# Reading an Antibody Interface on a Histidine Kinase Helix Pair

## The target and its site

The target was a histidine kinase from the Bacteroidota/Chlorobiota group, possibly only one domain of it. Histidine kinases are signalling enzymes that pass on a phosphate group by way of a histidine.

Target sequence: MTEFEEFETEDDLHEAVSSVYHDLNNPLSIIAGNAQFLLELSQEKDLDEQFASSAQDIQEASQRMSESLQRLTRLKDHLEDQQ

The binder was an antibody Fv, a heavy and a light variable domain.

Starting binder: VH: QVQLQESGPGLVKPSETLSLTCTVSGGSVSFFFEWWGWIRQPPGKGLEWIGSINGNLDTSYNPSLKSRVTISVDTSKNQFSLKMNSMTAADTAVYYCARIFVVRLSVSNPRLSTIFYYWGQGTLVTVSS VL: QSALTQPPSVSGAPGQRVAISCTGSSANIGAGYAVHWYQQLPRTAPKLLIYGNSYRSSGVPDRFSGSQSGTSASLVITGLQPEDEADYFCQSDDGSDNSVVFGTGTKVTVL

Modelled complex:
């Protein structure tokens, strides 16, 4: 049984979606911000190219996750408009 | 290498609106993980953070200035901009744009930290009648 | 608002040691927010010098060092050189209002 099966109103669902968005967006921002900083430092200190490549891969993955979270927000807004 | 260049009027009349633009090269203003900021420095005085924005258009503003400041992004020109309403003589300053990193530093520090890593050269804005 | 206090000026002869204090509060440095330091040469933009309390930015000589304890931070310059004459600013985040705060600035004079 998931927490989503216990929701009985549209307001409960919107609150749950908003909570999940924040729970994911906050750590994602940390991941992406640190990967960005690591990429910058690796280039300025002329580190092995694998450091920059790994940081860039993390940034690209983080961008895809951010886009998915934005789609979740748009879906929530769409459901509100259908009322 | 990221380079930033401020542009806009050097003179603004009292009560008018300041508009400044920062042109970015060697980086992109469109990614959510890239933060950009505005800072000002009155002549002979210290630094004051105005606000910051990312590619998702998330903003953070200095609470003392928030009511009259707007920061925006133009991805087609790779620029971000500052608009500040109701200018007074106290707003005379050199205005800088900057590339910001917002990071969690692991050494003894669990908090997110704001680092102003690259700065533009600054542009003097004088508020005078 | 500037919440971090620095001495207005410090001075030393070439080769000497100077230290610049940065005093914050329980809402910023005392809450675990890191301190960064910027060097501003005359008529130029600030440049990142120290980040994360003690890490030197690229190209910064090892005679510059930073530390943090309690609600305060310190920048130390050993082997003072004429080119170190500049204004120095500390900076942190403030958790009480989610703002960025700069120090009041210190002018270093080389005698």
């Amino acid at each position: 049984m998931t927490e989503f099966e216990e929701f009985e109103t549209e307001d409960d669902l919107h609150e749950a979606v908003s909570s999940v968005y924040h729970d994911l967006n906050n750590p994602l921002s940390i991941i992406a911000g640190n990967a960005q900083f690591l990429l910058e430092l690796s280039q300025e200190k002329d580190l092995d190219e694998q450091f920059a490549s790994s940081a860039q891969d993390i940034q690209e993955a983080s961008q895809r996750m951010s886009e998915s979270l934005q789609r979740l927000t748009r879906l929530k807004d769409h459901l509100e408009d259908q009322q | 290498q990221v380079q930033l260049q401020e542009s806009g009027p050097g003179l603004v009349k009292p009560s008018e609106t300041l508009s400044l633009t920062c042109t970015v090269s060697g980086g992109s203003v469109s990614f959510f993980f890239e933060w950009w900021g505005w800072i000002r420095q009155p002549p002979g005085k210290g630094l004051e953070w105005i606000g910051s924005i990312n590619g998702n258009l998330d903003t953070s503003y200095n609470p003392s200035l928030k009511s009259r400041v707007t920061i925006s992004v133009d991805t087609s020109k790779n620029q971000f901009s500052l608009k500040m309403n109701s200018m007074t003589a106290a707003d005379t300053a050199v205005y800088y744009c900057a590339r910001i990193f917002v990071v969690r530093l692991s050494v003894s520090n669990p908090r997110l930290s704001t680092i102003f890593y690259y700065w533009g050269q600054g542009t003097l804005v004088t508020v005078s009648s | 608002q500037s919440a971090l206090t620095q001495p207005p000026s410090v001075s030393g002869a070439p080769g000497q040691r100077v230290a610049i204090s940065c005093t914050g509060s329980s809402a910023n440095i005392g809450a675990g927010y890191a301190v960064h330091w910027y060097q501003q040469l005359p008529r130029t933009a600030p440049k990142l010098l120290i980040y994360g309390n003690s890490y030197r930015s690229s190209g910064v000589p090892d005679r510059f060092s930073g530390s943090q304890s309690g609600t305060s931070a310190s920048l130390v310059i050993t082997g003072l050189q004429p080119e170190d004459e500049a204004d120095y600013f500390c900076q942190s985040d403030d958790g009480s209002d989610n703002s960025v705060v700069f120090g009041t600035g210190t002018k270093v004079t080389v005698l």

Binder residues carry the prefix H: or L: and are numbered sequentially along each chain; residues without a prefix belong to the target. The site lay on helical stretches, one running from Y21 to K45 and the other from Q59 to Q70. It mixed a greasy strip (I30, A32, F37, L41) with polar residues (N25, N34, Q36, Q63, S66, Q70) and acids (E40, E44, E67).

In the starting model, the first heavy-chain loop, H1, placed H:F31, H:F32 and H:F33 around A32, Q59, Q63 and S66, while H:E34 hydrogen-bonded to Q36. In H2, H:N56 hydrogen-bonded to S66. The long H3 loop covered F37 with H:F101, H:V103, H:I115 and H:Y117, and H:R99 formed a salt bridge with E40. The light chain added L:Y51 against F37 and L:S58 beside E44.

Structures and binding outcomes alike were computed, never measured, so each effect below is best read as a model's reasonable guess.

## H3 and the light chain around F37

The opening candidate made two changes, H:Y117H in H3 and L:Y51H in the light-chain framework. Once the pair was adopted, the binder was predicted to bind the target more loosely, and the parent stayed as it was. H:Y117 had touched F37, E40 and E44 and hydrogen-bonded to E44; L:Y51 had rested on F37. The model could not place either histidine reliably. Histidine is smaller and more polar than tyrosine, which may have cost cover over F37.

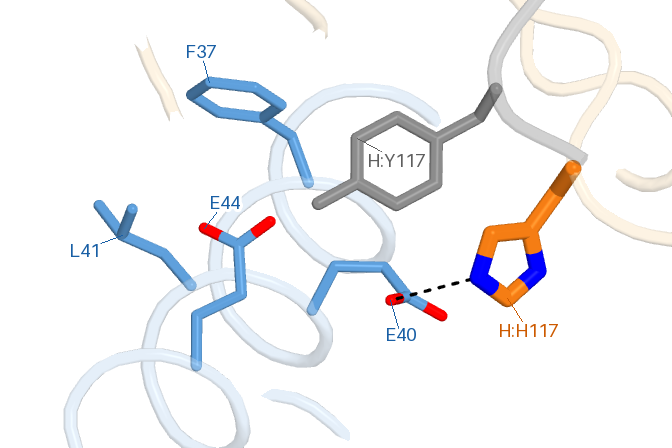
H:Y117H, with the old side chain in gray, the new one in orange, and the target's F37, E40, L41 and E44 in blue. Each close-up shows one of several predicted models, with close polar atoms joined by dashes; a bond that most other predictions lack is treated as absent in the text.

Another candidate stayed in H3 with H:V103L and H:I115T. The two changes left the binder much weaker by prediction, so the parent was kept. H:V103 had touched N34 and F37, and H:I115 had touched F37. Neither replacement had a trustworthy position in the model. Leucine is bulkier than valine and threonine more polar than isoleucine, so either could have disturbed the fit at F37.

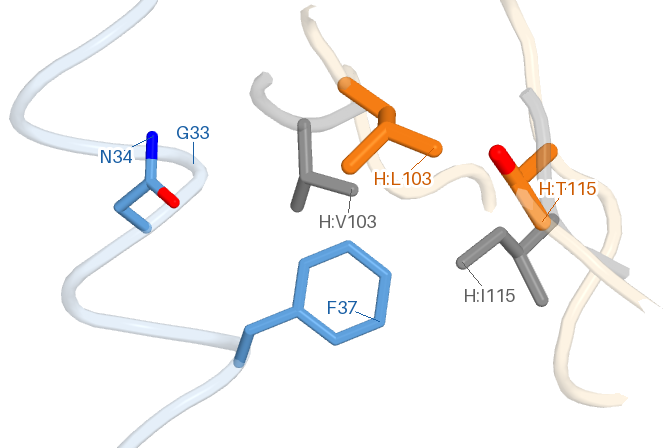
H:V103L and H:I115T near the target's G33, N34 and F37.

## H1 beside the second helix

The next candidate turned to H1 with H:F31K and H:F32W. According to the structural model, this pair increased binding to the target, and the design became the new parent. H:F31 had touched Q63, whereas H:K31 held no lasting contact. H:W32 touched N25, L28 and S66, giving up the older contacts with A32, S62 and Q63. Hydrogen bonds from H:E34 to Q36 and from H:N56 to S66 disappeared, as did the salt bridge from H:R99 to E40. The contacts therefore do not explain the predicted gain.

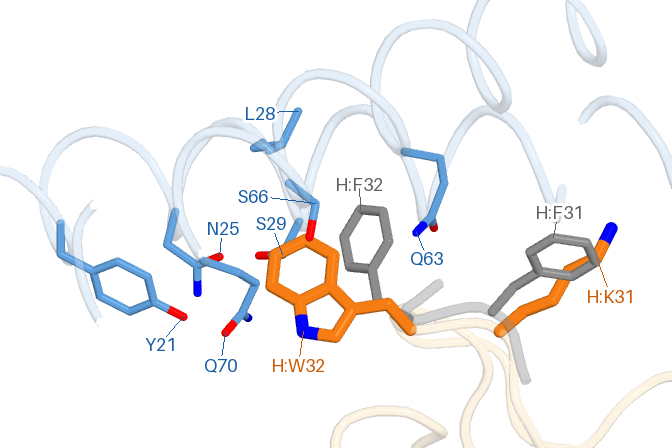
H:F32W and H:F31K near the target's Y21, N25, L28, S29, Q63, S66 and Q70.

One residue along, a candidate combined H:F33Y with L:Y51D. When both were introduced into the parent, predicted binding was greatly weakened, and the parent was retained. H:F33 now lay against L28, S29 and A32, and L:Y51 against F37 and L41. Neither new side chain settled into a dependable position. Aspartate swaps an aromatic ring for a small charged group beside greasy residues, a plausible cost, though the share owed to H:F33Y is unknown.

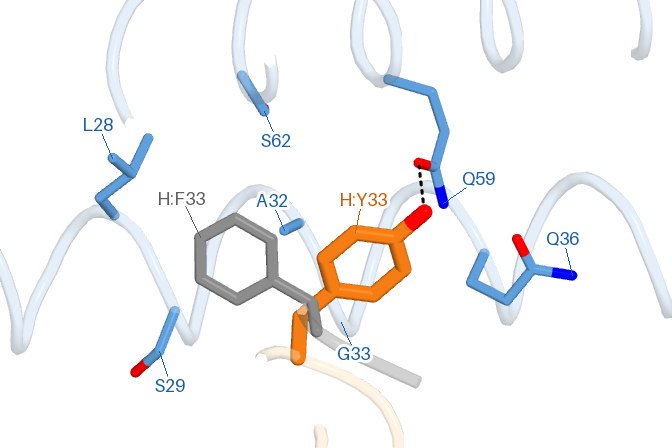
H:F33Y near the target's L28, S29, A32, G33, Q36, Q59 and S62.

## H3 arginines, H2 and the light-chain edge

A candidate then replaced two H3 arginines, with H:R99Y and H:R104H. Once these were adopted, the binder was predicted to bind the target more loosely, and the parent carried on. H:H104 kept both the contact with I30 and the backbone hydrogen bond to N34. H:R99 had only come near Q36, while H:Y99 hydrogen-bonded to it, and H:L105 gained contact with F37. The contact list thus looked no poorer; losing positive charge near the acidic E40 may have mattered.

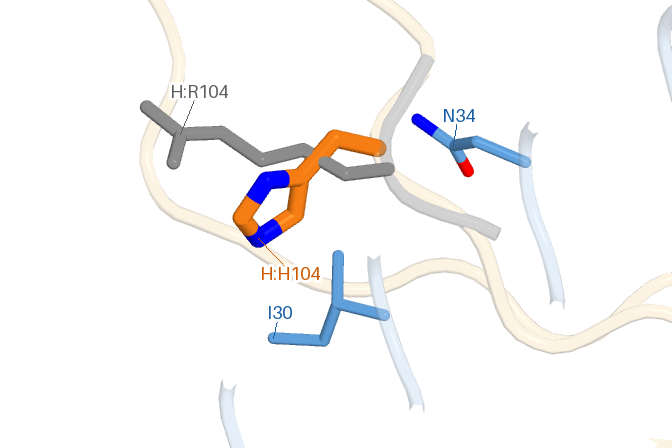
H:R104H near the target's I30 and N34.

The following candidate joined H:N56F in H2 to H:R99F in H3. The double change left the binder far weaker in the prediction, so it was not carried forward. H:N56 had approached Y21 and Q70 loosely, and H:F56 touched Y21 more firmly. H:F99 had no lasting contact. H:L105 gained F37, but H:R104 lost I30. As with tyrosine at H:99, the arginine's positive charge was gone, which may have contributed.

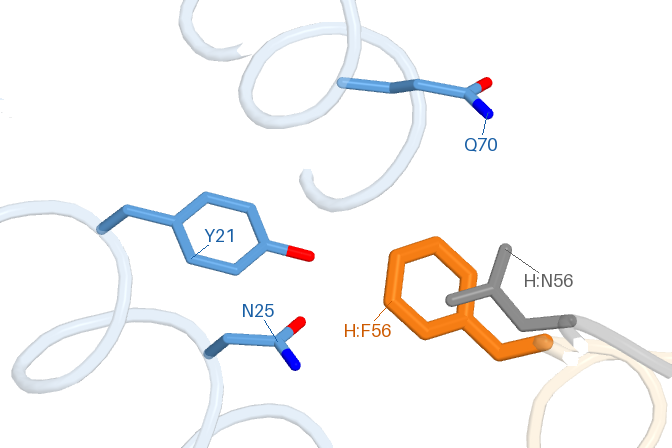
H:N56F near the target's Y21, N25 and Q70.

Back at F37, a candidate paired H:I115M with L:Y51H. According to the structural model, the pair sharply decreased binding to the target, and the parent remained in place. H:I115 had rested on F37, and L:Y51 on F37 and L41; the model was unsure where either replacement belonged. Methionine is still hydrophobic, so greasiness alone may not be enough at H:115, although L:Y51H could also have carried the loss.

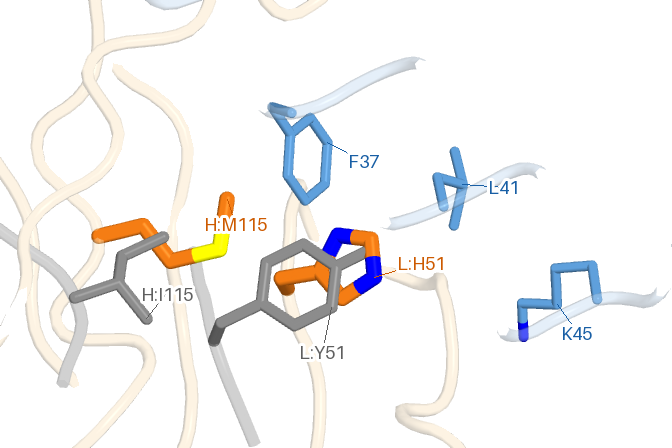
L:Y51H and H:I115M near the target's F37, L41 and K45.

Another candidate brought together H:R104Y and L:S58L, the latter in the light chain's second loop, L2. When both were introduced into the parent, predicted binding was weakened, and the parent was unchanged. H:Y104 preserved the contact with I30 and the backbone hydrogen bond to N34. L:S58 had touched E44 and hydrogen-bonded to its backbone; L:L58 kept only the touch. Leucine's side chain cannot hydrogen-bond, which may explain part of the loss.

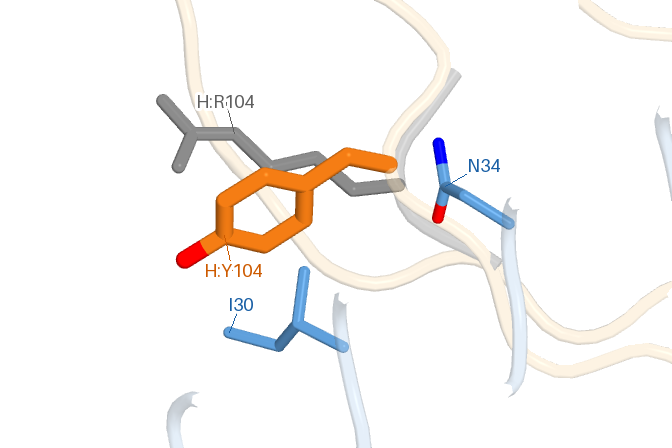
H:R104Y near the target's I30 and N34.

The same light-chain position came up again, with H:I115T and L:S58K together. Once they were adopted, the binder was predicted to bind the target far more loosely, and the parent was kept. H:I115 had touched F37, and L:S58 had touched E44 and hydrogen-bonded to its backbone. Neither substitute could be located with confidence. Threonine's extra polarity may have suited F37 poorly, but this pair cannot separate that from the lysine's effect.

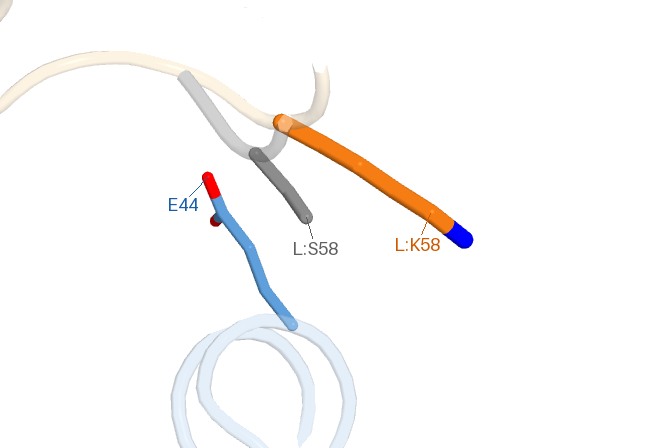
L:S58K near the target's E44.

## H1 again, beside N25 and S66

A candidate next rewrote neighbouring H1 residues with H:W32L and H:F33Q. The pair left the binder stronger by prediction, and this design became the parent. H:W32 had touched N25, L28 and S66; H:L32 touched S66, E67 and Q70, and its backbone hydrogen-bonded to Q63. H:F33 had rested on L28, S29 and A32. H:Q33 kept S29 and A32, hydrogen-bonded to N25 and S66, and added a backbone hydrogen bond to Q36. H:E34 also gained a hydrogen bond to Q59. A polar glutamine probably suited the polar N25 and S66, though the pair shares the credit.

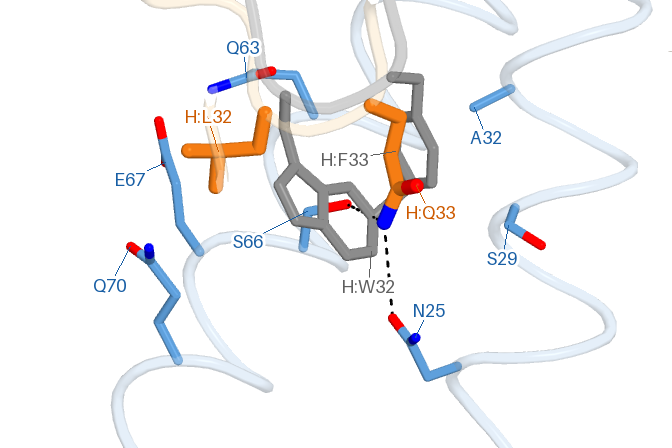
H:F33Q and H:W32L near the target's N25, S29, A32, Q63, S66, E67 and Q70.

## The E44 edge and the F37 strip

The next candidate combined H:S60N in H2 with L:S58K. According to the structural model, the pair left binding to the target about the same, so the parent was not replaced. H:60 held no lasting contact before or after. L:S58 and L:K58 both touched E44. Lysine could in principle pair with that acid, but no salt bridge appeared, which fits the flat prediction.

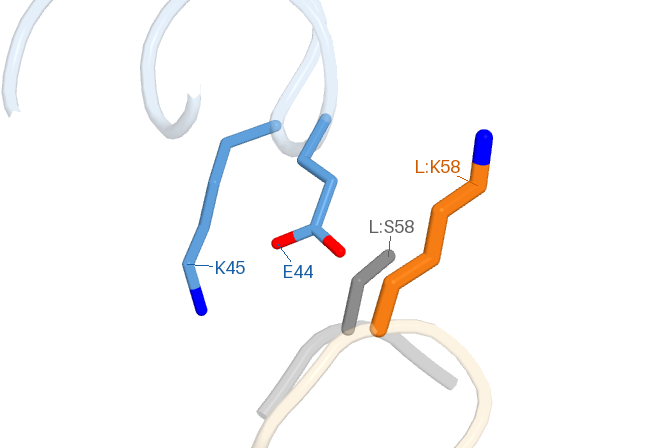
L:S58K near the target's E44 and K45.

A further candidate revisited the F37 strip with H:V103T and L:Y51N. When both were introduced into the parent, predicted binding was severely weakened, and the parent stood. H:V103 had touched N34 and F37, whereas H:T103 made only loose approaches to G33, N34 and F37. L:N51 likewise hovered near F37, having lost L41. The backbone of L:S58 gained a hydrogen bond to E44, but H:Y117 lost its touch there. Both new side chains are more polar than the old, a likely handicap against F37.

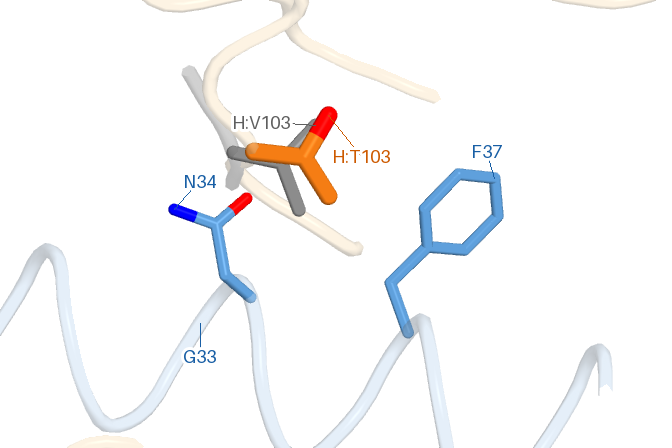
H:V103T near the target's G33, N34 and F37.

H:V103 was changed again, this time to alanine, with H:N56D in H2. Once H:N56D and H:V103A were adopted, the binder was predicted to bind the target much more loosely, and the parent was retained. H:N56 had hydrogen-bonded to Q70, and H:V103 had touched N34 and F37. The model offered no dependable placement for either new residue. Alanine is smaller than valine and may have left F37 less covered; the aspartate's share is unresolved.

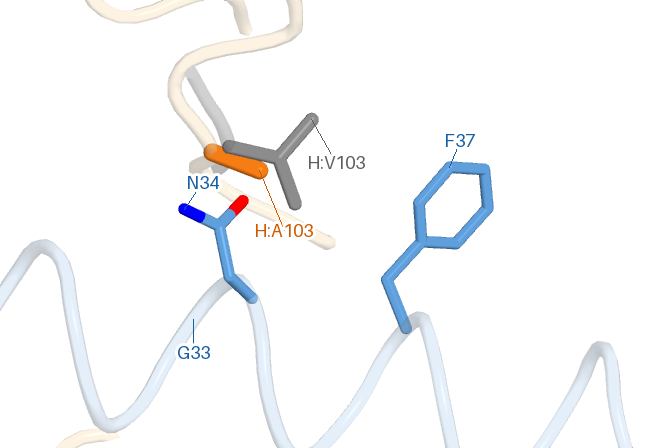
H:V103A near the target's G33, N34 and F37.

## Where H1 and H3 meet the first helix

One candidate changed both loops, with H:Q33V and H:F101N. The two changes left the binder far weaker by prediction, and the parent was kept. H:Q33 had hydrogen-bonded to N25 and S66, touched S29 and A32, and made its backbone bond to Q36. H:F101 had covered Q36, F37 and E40. Neither new side chain was placed with any certainty. Valine cannot replace glutamine's side-chain hydrogen bonds, and asparagine lacks an aromatic ring, so either change could have hurt.

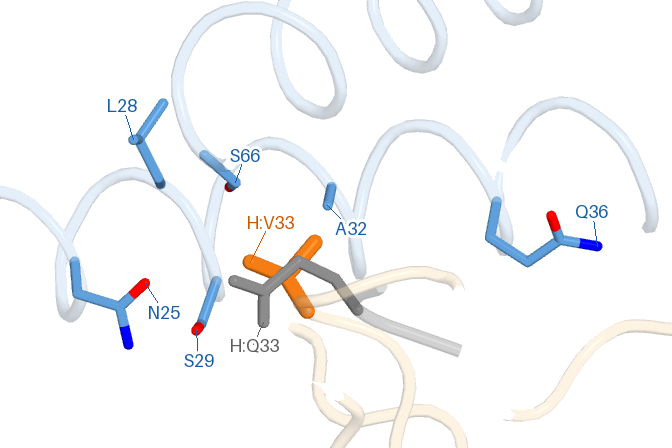
H:Q33V near the target's N25, L28, S29, A32, Q36 and S66.

Two further H3 changes followed, H:R104L and H:Y118N. According to the structural model, they left binding to the target roughly unaffected, and the parent continued. H:L104 kept the touch on I30 and the backbone hydrogen bond to N34. H:Y118 had touched and hydrogen-bonded to E40; H:N118 had no lasting contact. H:R99 exchanged its hydrogen bond to Q36 for a salt bridge with E40, while H:Q33 lost its backbone bond to Q36. The new salt bridge may have offset the lost tyrosine.

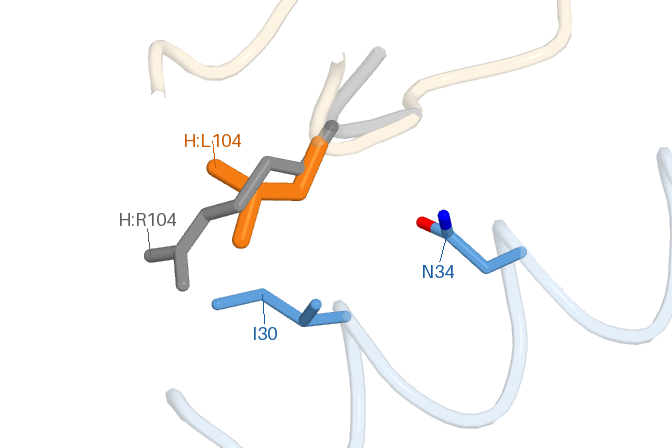
H:R104L near the target's I30 and N34.

A different change at H:118 came with one in H1, as H:L32V and H:Y118K. When the pair was introduced into the parent, predicted binding was greatly weakened, and the parent was left alone. H:V32 kept S66 but lost E67, Q70 and the backbone bond to Q63; H:K118 had no lasting contact. H:Q33 lost its hydrogen bonds to N25 and Q36, and H:R99 lost Q36. New contacts, H:V103 with G33 and the backbone of L:R56 with K45, did not make up for this. Valine's shorter side chain may have reached less of the second helix.

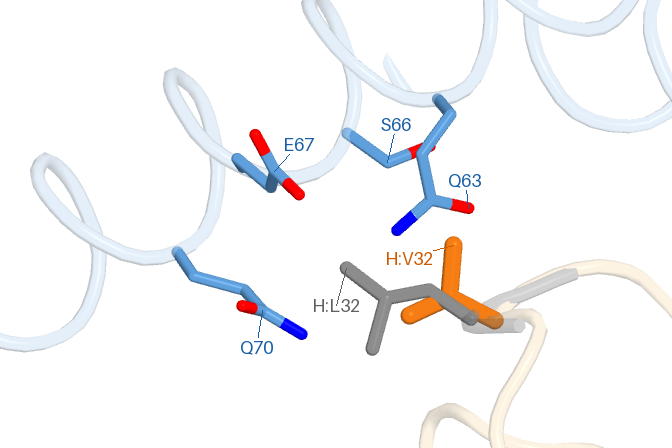
H:L32V near the target's Q63, S66, E67 and Q70.

The next candidate made H:E34Q in H1 and H:S113A in H3. Once both were adopted, the binder was predicted to bind the target more tightly, and it became the parent. H:E34 had touched Q36 and hydrogen-bonded to Q59; H:Q34 kept only the touch. H:113 had no lasting contact before or after. H:R104 also lost I30, and L:Y51 lost L41. The contacts do not account for the gain, though removing a negative charge near an acid-rich target may have helped.

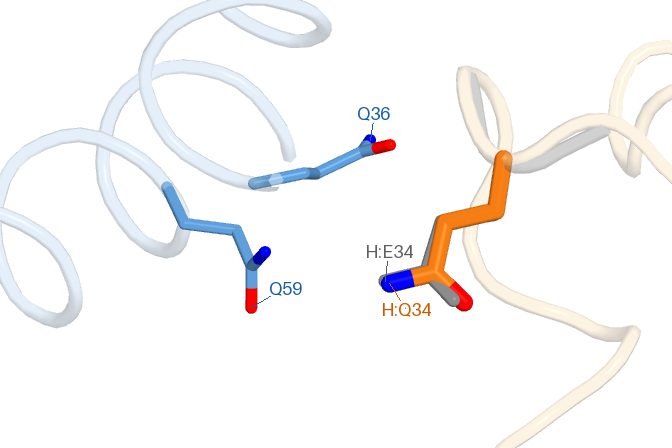
H:E34Q near the target's Q36 and Q59.

Another candidate trimmed H3 with H:F101V and H:L112T. The pair left the binder much weaker by prediction, so the parent was unchanged. H:F101 had covered Q36, F37 and E40, while H:V101 reached only F37. H:112 stayed loosely near I30 either way. H:R99 gained a salt bridge with E40 and H:L105 gained F37, but H:I115 lost F37, and H:Q33 and H:Q34 lost Q36. Losing the large aromatic ring at H:101 is a likely contributor.

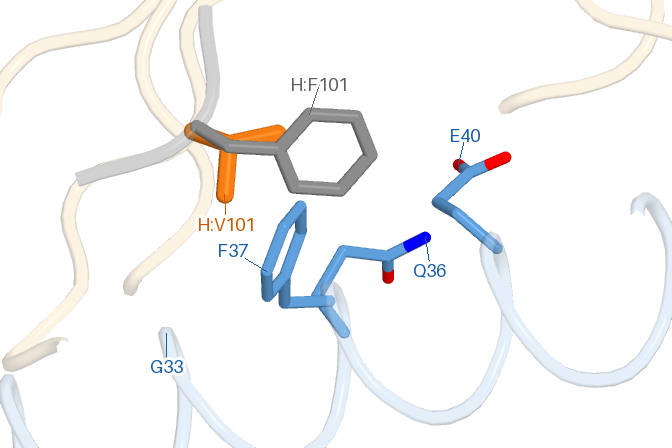
H:F101V near the target's G33, Q36, F37 and E40.

## The assembled interface

The best design was therefore the parent that carried H:F31K, H:F32L, H:F33Q, H:E34Q and H:S113A. It was predicted to bind far more strongly than the starting binder, and its modelled interface was held with moderate confidence.

Final binder: VH: QVQLQESGPGLVKPSETLSLTCTVSGGSVSKLQQWWGWIRQPPGKGLEWIGSINGNLDTSYNPSLKSRVTISVDTSKNQFSLKMNSMTAADTAVYYCARIFVVRLSVSNPRLATIFYYWGQGTLVTVSS VL: QSALTQPPSVSGAPGQRVAISCTGSSANIGAGYAVHWYQQLPRTAPKLLIYGNSYRSSGVPDRFSGSQSGTSASLVITGLQPEDEADYFCQSDDGSDNSVVFGTGTKVTVL

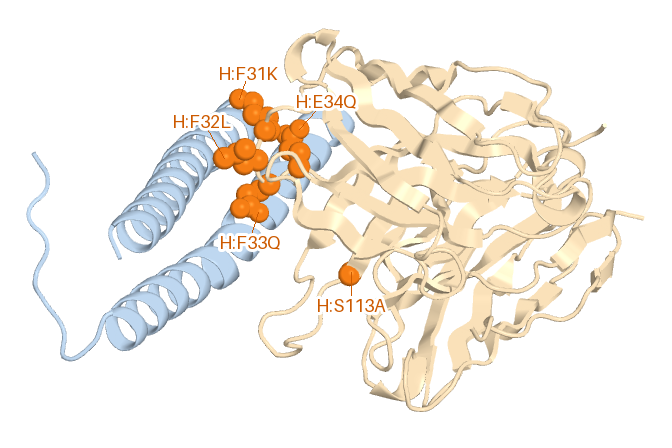
The whole final complex, with the target in pale blue, the binder in pale orange, and the side chains that differ from the start as orange spheres.

## What this target wants from a binder

The predictions favored a greasy, well-fitted H3 over F37. Valine at H:103 looked hard to replace, since larger, smaller and more polar versions all came out far weaker, each beside another change. Isoleucine at H:115 and tyrosine at L:51 showed the same pattern, again only in pairs. An aromatic ring at H:101 was favored over asparagine or valine, and tyrosine at H:117 over histidine.

H1 called for a different character. The predictions favored glutamine at H:33, able to hydrogen-bond to N25 and S66, with leucine at H:32 along S66, E67 and Q70. Neutral glutamine at H:34 was also favored, though its gain arrived together with H:S113A.

Around the acids, keeping arginine at H:99 looked prudent, because both uncharged aromatic replacements were predicted to weaken binding. Asparagine at H:56 was likewise safer than phenylalanine or aspartate. H:104 seemed more forgiving, as its backbone bond to N34 persisted through every replacement. L:58 tolerated lysine in one setting but not in another, where H:I115T came with it. For this target, then, the predictions favor avoiding polar or poorly fitting side chains over F37, and placing polar ones where H1 meets N25 and S66.